Designing a minibinder against a bacterial EVE domain-containing protein

Target sequence: MKYWLMKSEPGSYSIDDLKREGASGWDGVRNYQARNFMRDDMKVGDLVLFYHSNSNPPGVAGMGRVSQTGIVDHTAFDPMSQYYDPKSSKENPRWIMVEVEFLEKFKTYVSLEDLKQVRSLSEMRLLQKGNRLSIMPVSKPHFRKIAEMAASRSKLT

Starting binder, 69 residues: ERIERRAVRYPDGTLILDIFYDEEMGDYVGVVSFVDEDGDEYDVYYPSPEELVNATDEDLDEIYENYVR

Backbone model:
Amino acid sequence: MKYWLMKSEPGSYSIDDLKREGASGWDGVRNYQARNFMRDDMKVGDLVLFYHSNSNPPGVAGMGRVSQTGIVDHTAFDPMSQYYDPKSSKENPRWIMVEVEFLEKFKTYVSLEDLKQVRSLSEMRLLQKGNRLSIMPVSKPHFRKIAEMAASRSKLT
Amino acid sequence: ERIERRAVRYPDGTLILDIFYDEEMGDYVGVVSFVDEDGDEYDVYYPSPEELVNATDEDLDEIYENYVR
């Protein structure tokens, strides 16, 4: 079982939206590194820290689980989508996504500033200067520490 | 500001490593992108600071094989 952090802008799609819908496809990823994490490395049952980016404050808002993998990102085929890519085809799709299901909205929001104060988390890719990754692996110790900081009630950690 | 640009050509396009100094962060940031034959550019890989220190053409070849091809 692997652990992930996945960024979403809450103005577009928040932890509350995920809770309401139960699960959502992680569409709109358009860099190859993040695509390859979803296409090649994620497995059904992997746990996800749902991170609110570009928000006040940014931070870890909840937990999800990968519920499906190997899904073709359909937004690449829709010319009306901001994620349209005319180079992607149904015969040779460029963009692969996963489905993430809701597990928990944290009552204790773990802000980016909270994370920066924890010495044992200092090596997290999220906290490295110049980090541009929106999807990244999280080690088991780091995931457990963040779940502890959030007072998570999920039994899957 | 960009301080280094390295490019490696492949049959289907060009892989480009750009290194910038980010004054706000006080550190170097790298982006590996791919420009296809039509000139369309795609972000491919975001190196860590450690990867930037000794980046070589062989590292770019590996990125191309793993992510683009």

The target site combines a helical stretch (Tyr32, Gln33, Arg35, Asn36) with loops rich in positive charge, carrying Lys87, Arg94, Lys129 and Arg132. The binder lays its fourth strand against target Tyr32 and Gln33, backbone to backbone, while its third strand, second helix and loops reach the surroundings. All structures and binding effects here are computed and have yet to be confirmed by experiment. Each candidate is built on and compared with the parent sequence, the best design up to that point. Changes always refer to binder residues.

1. Carrying Asp27 to Glu and Asp40 to Asn, the binder is predicted to be much weaker than the parent sequence. Asp27, on the third strand, rests against target Lys129, and Asp40, on the fourth, forms a salt bridge with target Lys87. Glu lengthens one side chain and Asn neutralizes the other. The candidate has no reliable bound structure, so neither effect can be traced.

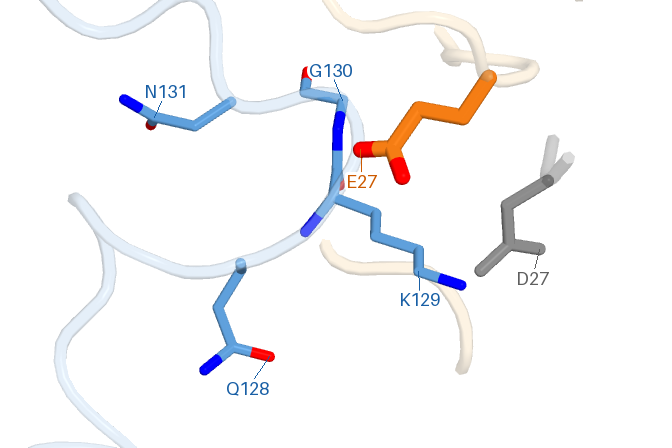
Asp27 to Glu, overlaid on the parent's pose near target Lys129 and Gly130, with the old side chain gray, the new one orange and target residues blue. Dashes in these pictures mark polar contacts in a single prediction; a bond that most other predictions lack is treated as absent in the text.

2. After Tyr42 to Phe and Tyr67 to Phe, the predicted affinity is far lower. Tyr42, on the fourth strand, hydrogen bonds to target Asp85 and Arg94, while helical Tyr67 lies against target Tyr32, Gln33 and Asn36. Both rings lose their hydroxyl, and the binder finds no convincing placement. The Tyr42 hydrogen bonds are the likelier loss, although the changes are not separated.

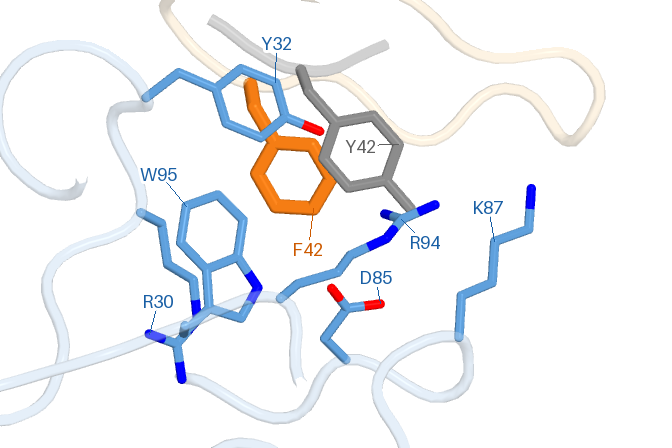
Tyr42 to Phe among target Asp85, Lys87, Arg94 and Trp95.

3. Asp27 to Ile with Tyr46 to Phe appears favorable to predicted binding. Ile27 still touches target Lys129, and may suit the hydrocarbon part of that side chain. Phe46, in the loop after the fourth strand, keeps the tyrosine's contacts with target Asn31, Arg132 and Leu133 and its backbone hydrogen bonds, so the hydroxyl seems dispensable. Binder Met25 loses touch with target Gly130, and binder Tyr42 loses its bond to target Asp85, so the contacts do not readily explain the gain. Both changes enter the parent sequence.

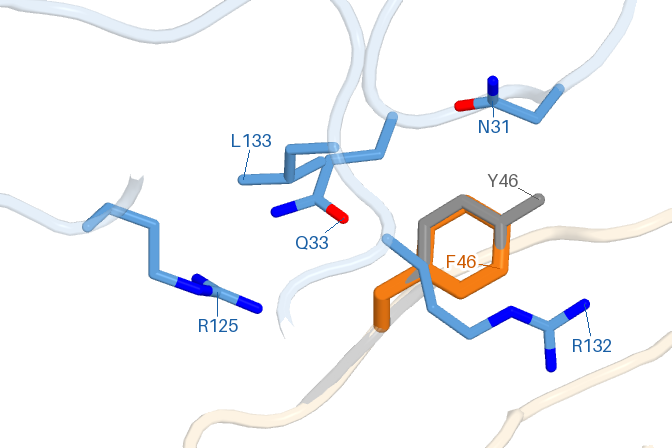
Tyr46 to Phe beside target Asn31, Arg132 and Leu133.

4. With Val31 to Glu and Val44 to Phe, the binder probably binds much more weakly. In the starting design Val31, on the third strand, touches target Arg132. Val44 lies against target Tyr32 and pairs its backbone with target Gln33. No dependable complex emerges. Glu could in principle complement the arginine, but valine favors strands, and a large ring at 44 may crowd the backbone pairing.

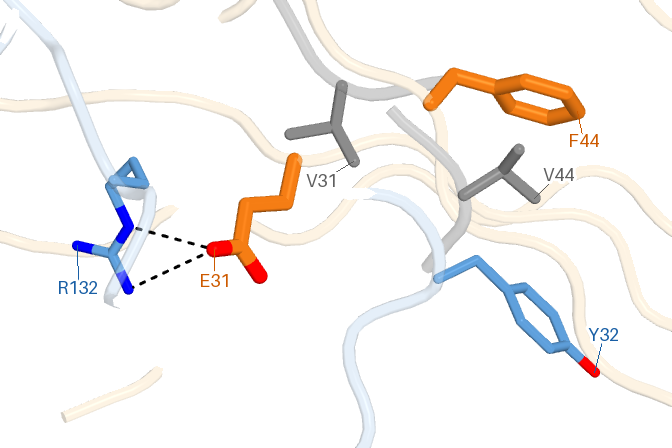
Val44 to Phe and Val31 to Glu with target Tyr32 and Arg132.

5. After Asp38 to Gln and Asp40 to Ala, the computed affinity drops sharply. Both aspartates, at and just after the turn leading into the fourth strand, form salt bridges with target Lys87. Neither replacement is charged, and the binding mode becomes uncertain. Removing two of the lysine's three acidic partners at once may be too much.

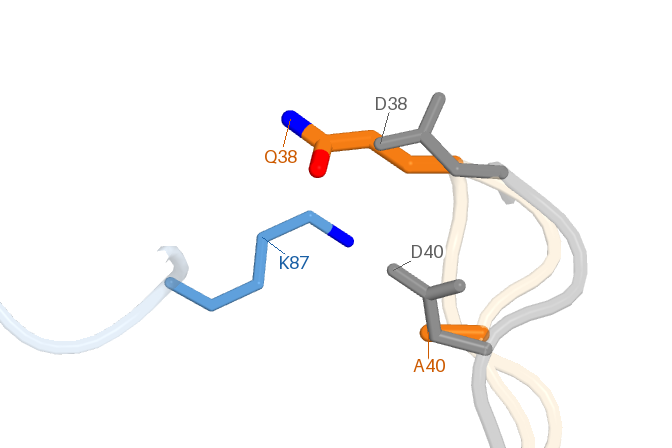
Asp40 to Ala and Asp38 to Gln, overlaid on the parent's pose at target Lys87.

6. In the parent sequence, Asp36 to Phe with Val68 to Thr is predicted to be strongly unfavorable. Asp36, on the third strand, is the other salt-bridge partner of target Lys87, and helical Val68 rests on target Tyr32. The candidate trades a charge for a bulky ring and makes a greasy contact more polar. Either could explain why it has no settled position on the target.

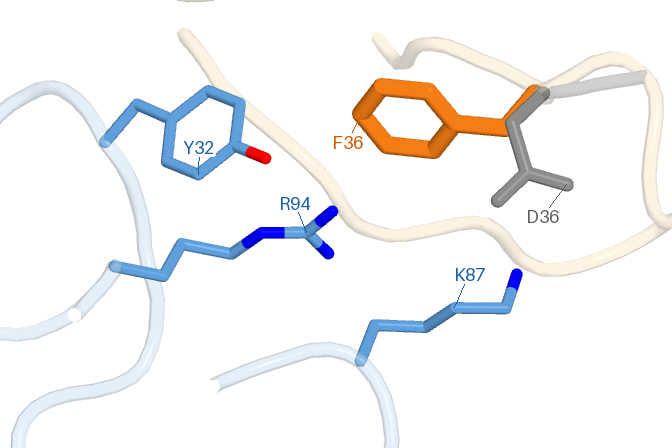
Asp36 to Phe, overlaid on the parent's pose near target Lys87 and Arg94.

7. Carrying Asn66 to Ser and Tyr67 to Gln, the binder is expected to be far weaker. These helix residues make backbone hydrogen bonds with target Asn36 and Arg35, respectively. Such bonds can survive a substitution, but Gln cannot reproduce the broad ring that covers target Tyr32, Gln33 and Asn36. That loss may be why no trustworthy complex forms.

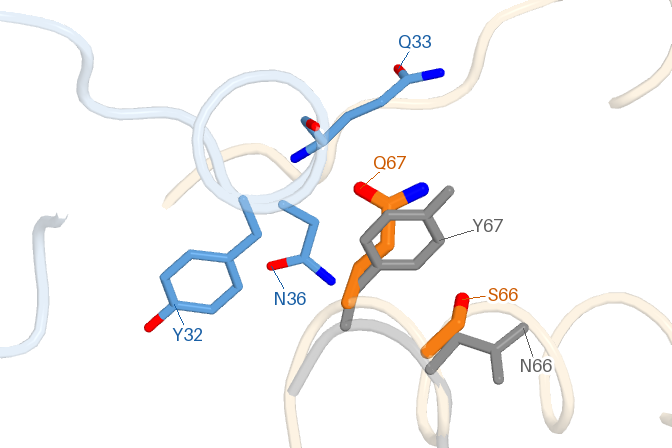
Tyr67 to Gln and Asn66 to Ser, overlaid on the parent's pose at target Tyr32, Gln33 and Asn36.

8. After Asp40 to Leu and Asp43 to Glu, the predicted affinity is higher. Leu40 gives up the salt bridge and instead lies against target Lys87, which still has binder Asp36 and Asp38. Glu43 keeps its backbone bond to target Tyr32, and the longer side chain now touches and hydrogen bonds to target Asn31. Binder Tyr42 regains its bond to target Asp85 and leans on that residue and Lys87. In exchange, binder Val31 leaves target Arg132, and binder Phe46 loses target Asn31 and a backbone bond to Arg125.

A charge at 40 therefore seems optional. Leu offers the lysine more nonpolar surface than Asn or Ala, though the gain cannot be divided between the two changes. Both join Ile27 and Phe46 in the parent sequence.

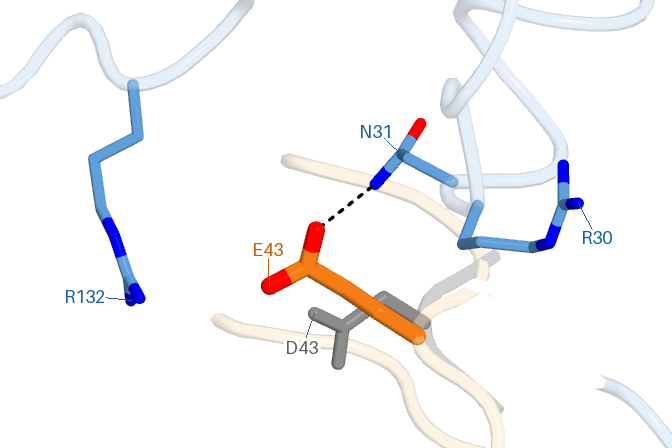
Asp43 to Glu near target Arg30, Asn31 and Arg132.

9. Tyr45 to Ala with Asn66 to Gln looks very unfavorable to predicted binding. Tyr45, on the fourth strand, rests on target Gln33, and Ala removes its whole ring. Gln lengthens the helix residue next to target Asn36. With no credible bound structure, the cause could lie at either position.

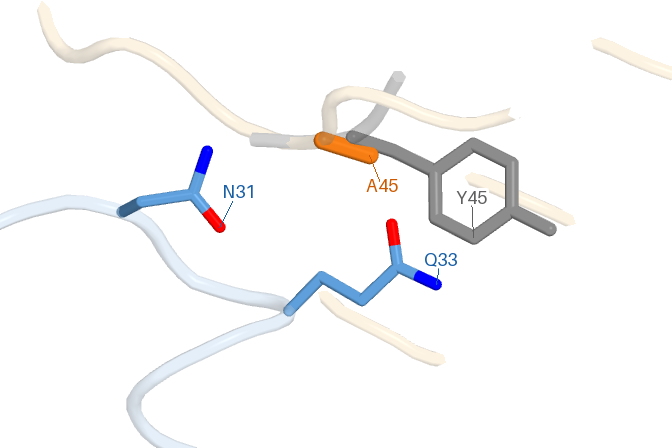
Tyr45 to Ala beside target Asn31 and Gln33.

10. With Phe46 to Tyr and Val68 to Ala, the binder is probably much weaker than the parent sequence, and its placement is unresolved. Phe46 sits against target Arg132 and Leu133, where tyrosine already fits in the starting design. Suspicion thus leans toward Ala68, which offers target Tyr32 less surface than valine does.

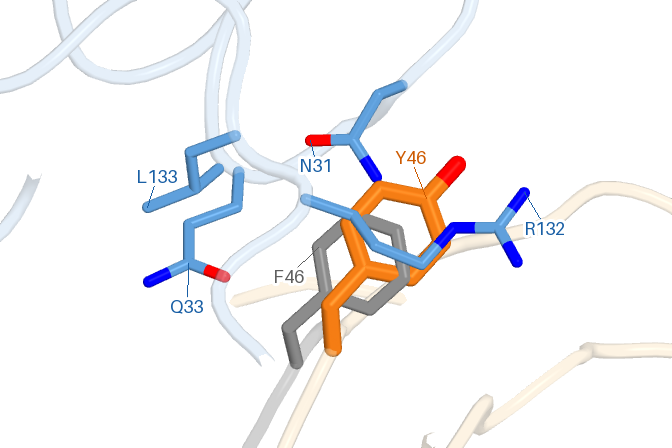
Phe46 to Tyr beside target Arg132 and Leu133.

11. After Glu43 to Gln and Val68 to Arg, the modelled affinity falls steeply. Gln could still hydrogen bond to target Asn31, but it removes a negative charge near a basic surface. Arg replaces the compact contact on target Tyr32 with a long, positive side chain. No reliable complex is found, perhaps because both changes worsen the charge match.

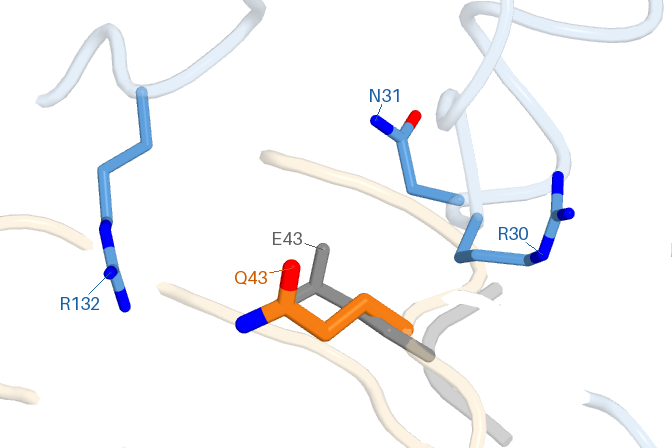
Glu43 to Gln near target Arg30, Asn31 and Arg132.

12. Placed in the parent sequence, Tyr42 to Lys with Asn66 to Gln is computed to hurt binding badly. Tyr42 bonds to target Asp85 and Arg94 and nestles against target Lys87 and Trp95. Lys might pair with the aspartate, but it lacks the ring and brings a positive charge close to two others. The model gives no firm binding mode.

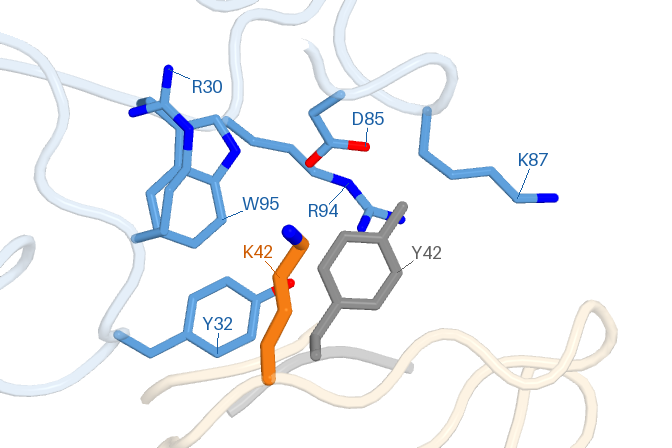
Tyr42 to Lys among target Asp85, Lys87, Arg94 and Trp95.

13. Carrying Tyr42 to Glu and Asn66 to Gln, the binder is again predicted to be far weaker, with no dependable pose. Glu could suit target Arg94 but repel target Asp85. Neither charge seems to replace the tyrosine, although Gln66, shared with candidates 9 and 12, could account for all three results.

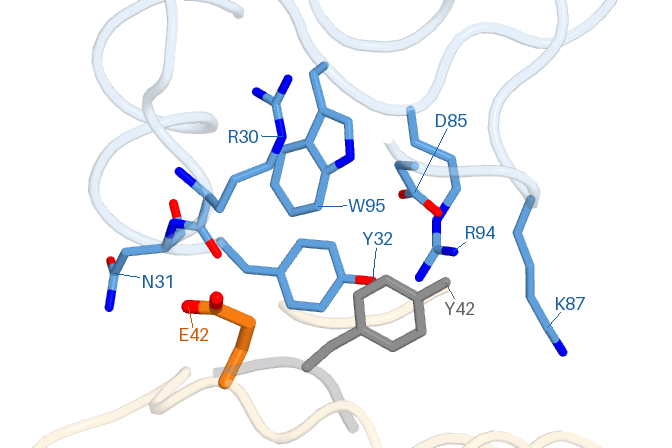
Tyr42 to Glu among target Asp85, Lys87, Arg94 and Trp95.

14. After Tyr42 to Asn and Tyr45 to Phe, the expected affinity is much lower, and the bound structure is uncertain. Phe45 retains a ring for target Gln33, whereas Asn42 is probably too short to span target Asp85, Arg94 and Trp95. Together with the Phe, Lys and Glu results, this suggests that position 42 needs both ring and hydroxyl, though it never changes alone.

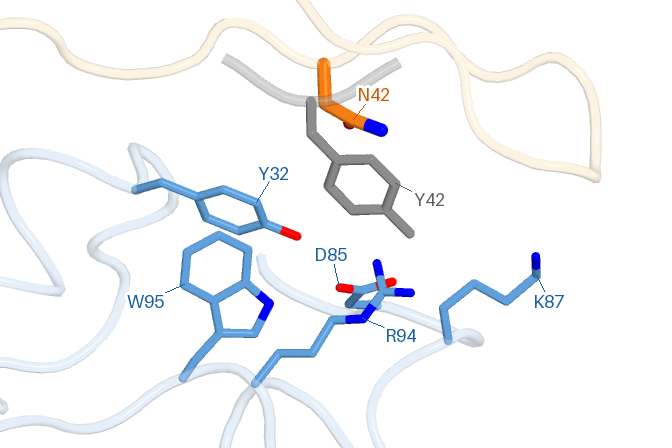
Tyr42 to Asn, overlaid on the parent's pose near target Asp85, Arg94 and Trp95.

15. It seems that Ile27 to Trp with Phe46 to His is highly unfavorable to predicted binding. Where Ile27 touches only target Lys129, Trp spreads over target Leu127 through Gly130 and hydrogen bonds to the backbone of target Asn131. His46 keeps target Arg132 and gains Asn31, but loses Leu133. Binder Glu24 and Met25 find new partners, while binder Asn66 and Tyr67 lose their backbone bonds to the target helix. The larger ring may pull the binder out of position, and new contacts at the edge apparently do not repay the losses.

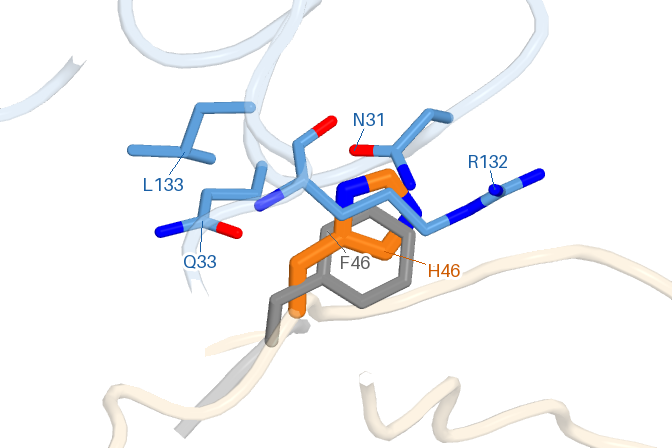
Phe46 to His beside target Asn31, Arg132 and Leu133.

16. With Tyr45 to Arg and Phe46 to Val, the binder probably binds far less well. Two neighboring rings disappear, one from target Gln33 and one from target Arg132 and Leu133, and no convincing complex remains. Val may be too small to fill the space, while Arg adds positive charge near a basic site.

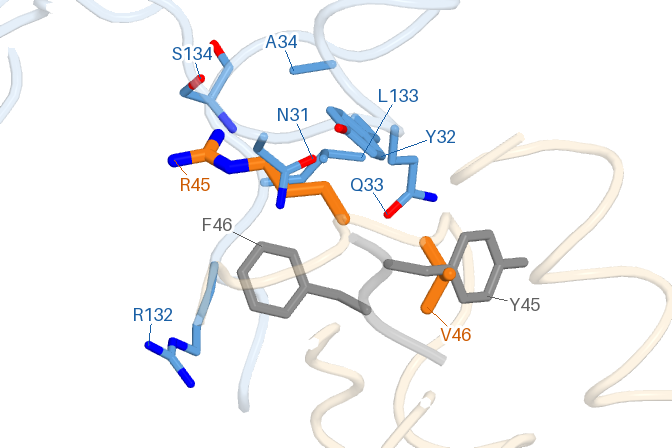
Tyr45 to Arg and Phe46 to Val, overlaid on the parent's pose near target Gln33, Arg132 and Leu133.

The best design is candidate 8, which carries Asp27 to Ile, Asp40 to Leu, Asp43 to Glu and Tyr46 to Phe. It is predicted to bind far better than the starting binder, and its interface is modelled with confidence.

Final sequence: ERIERRAVRYPDGTLILDIFYDEEMGIYVGVVSFVDEDGLEYEVYFPSPEELVNATDEDLDEIYENYVR

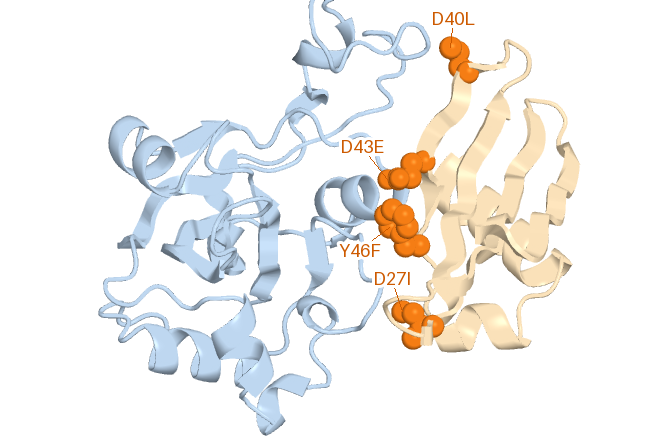
The final complex, with the target pale blue, the binder pale orange and side chains that differ from the start shown as orange spheres.

The predictions favor a binder whose strand pairs with target Tyr32 and Gln33 through Glu43 and a compact Val44, with Glu43 also reaching target Asn31. Aromatic residues surround this pairing: Tyr42 at target Asp85, Arg94 and Trp95, Tyr45 on target Gln33, Phe46 on target Arg132 and Leu133, and Tyr67 on the target helix. Binder Asn66 and Val68 are best kept beside that helix. At the target's lysines, the favored arrangement is Asp36, Asp38 and nonpolar Leu40 around Lys87, and a medium-sized Ile27 against Lys129.

The predictions argue against removing the interface rings, adding positive charge, stripping several acids from around target Lys87, or adding bulk at binder positions 27 and 44. Because every candidate carries two changes, these position-by-position preferences remain inferences.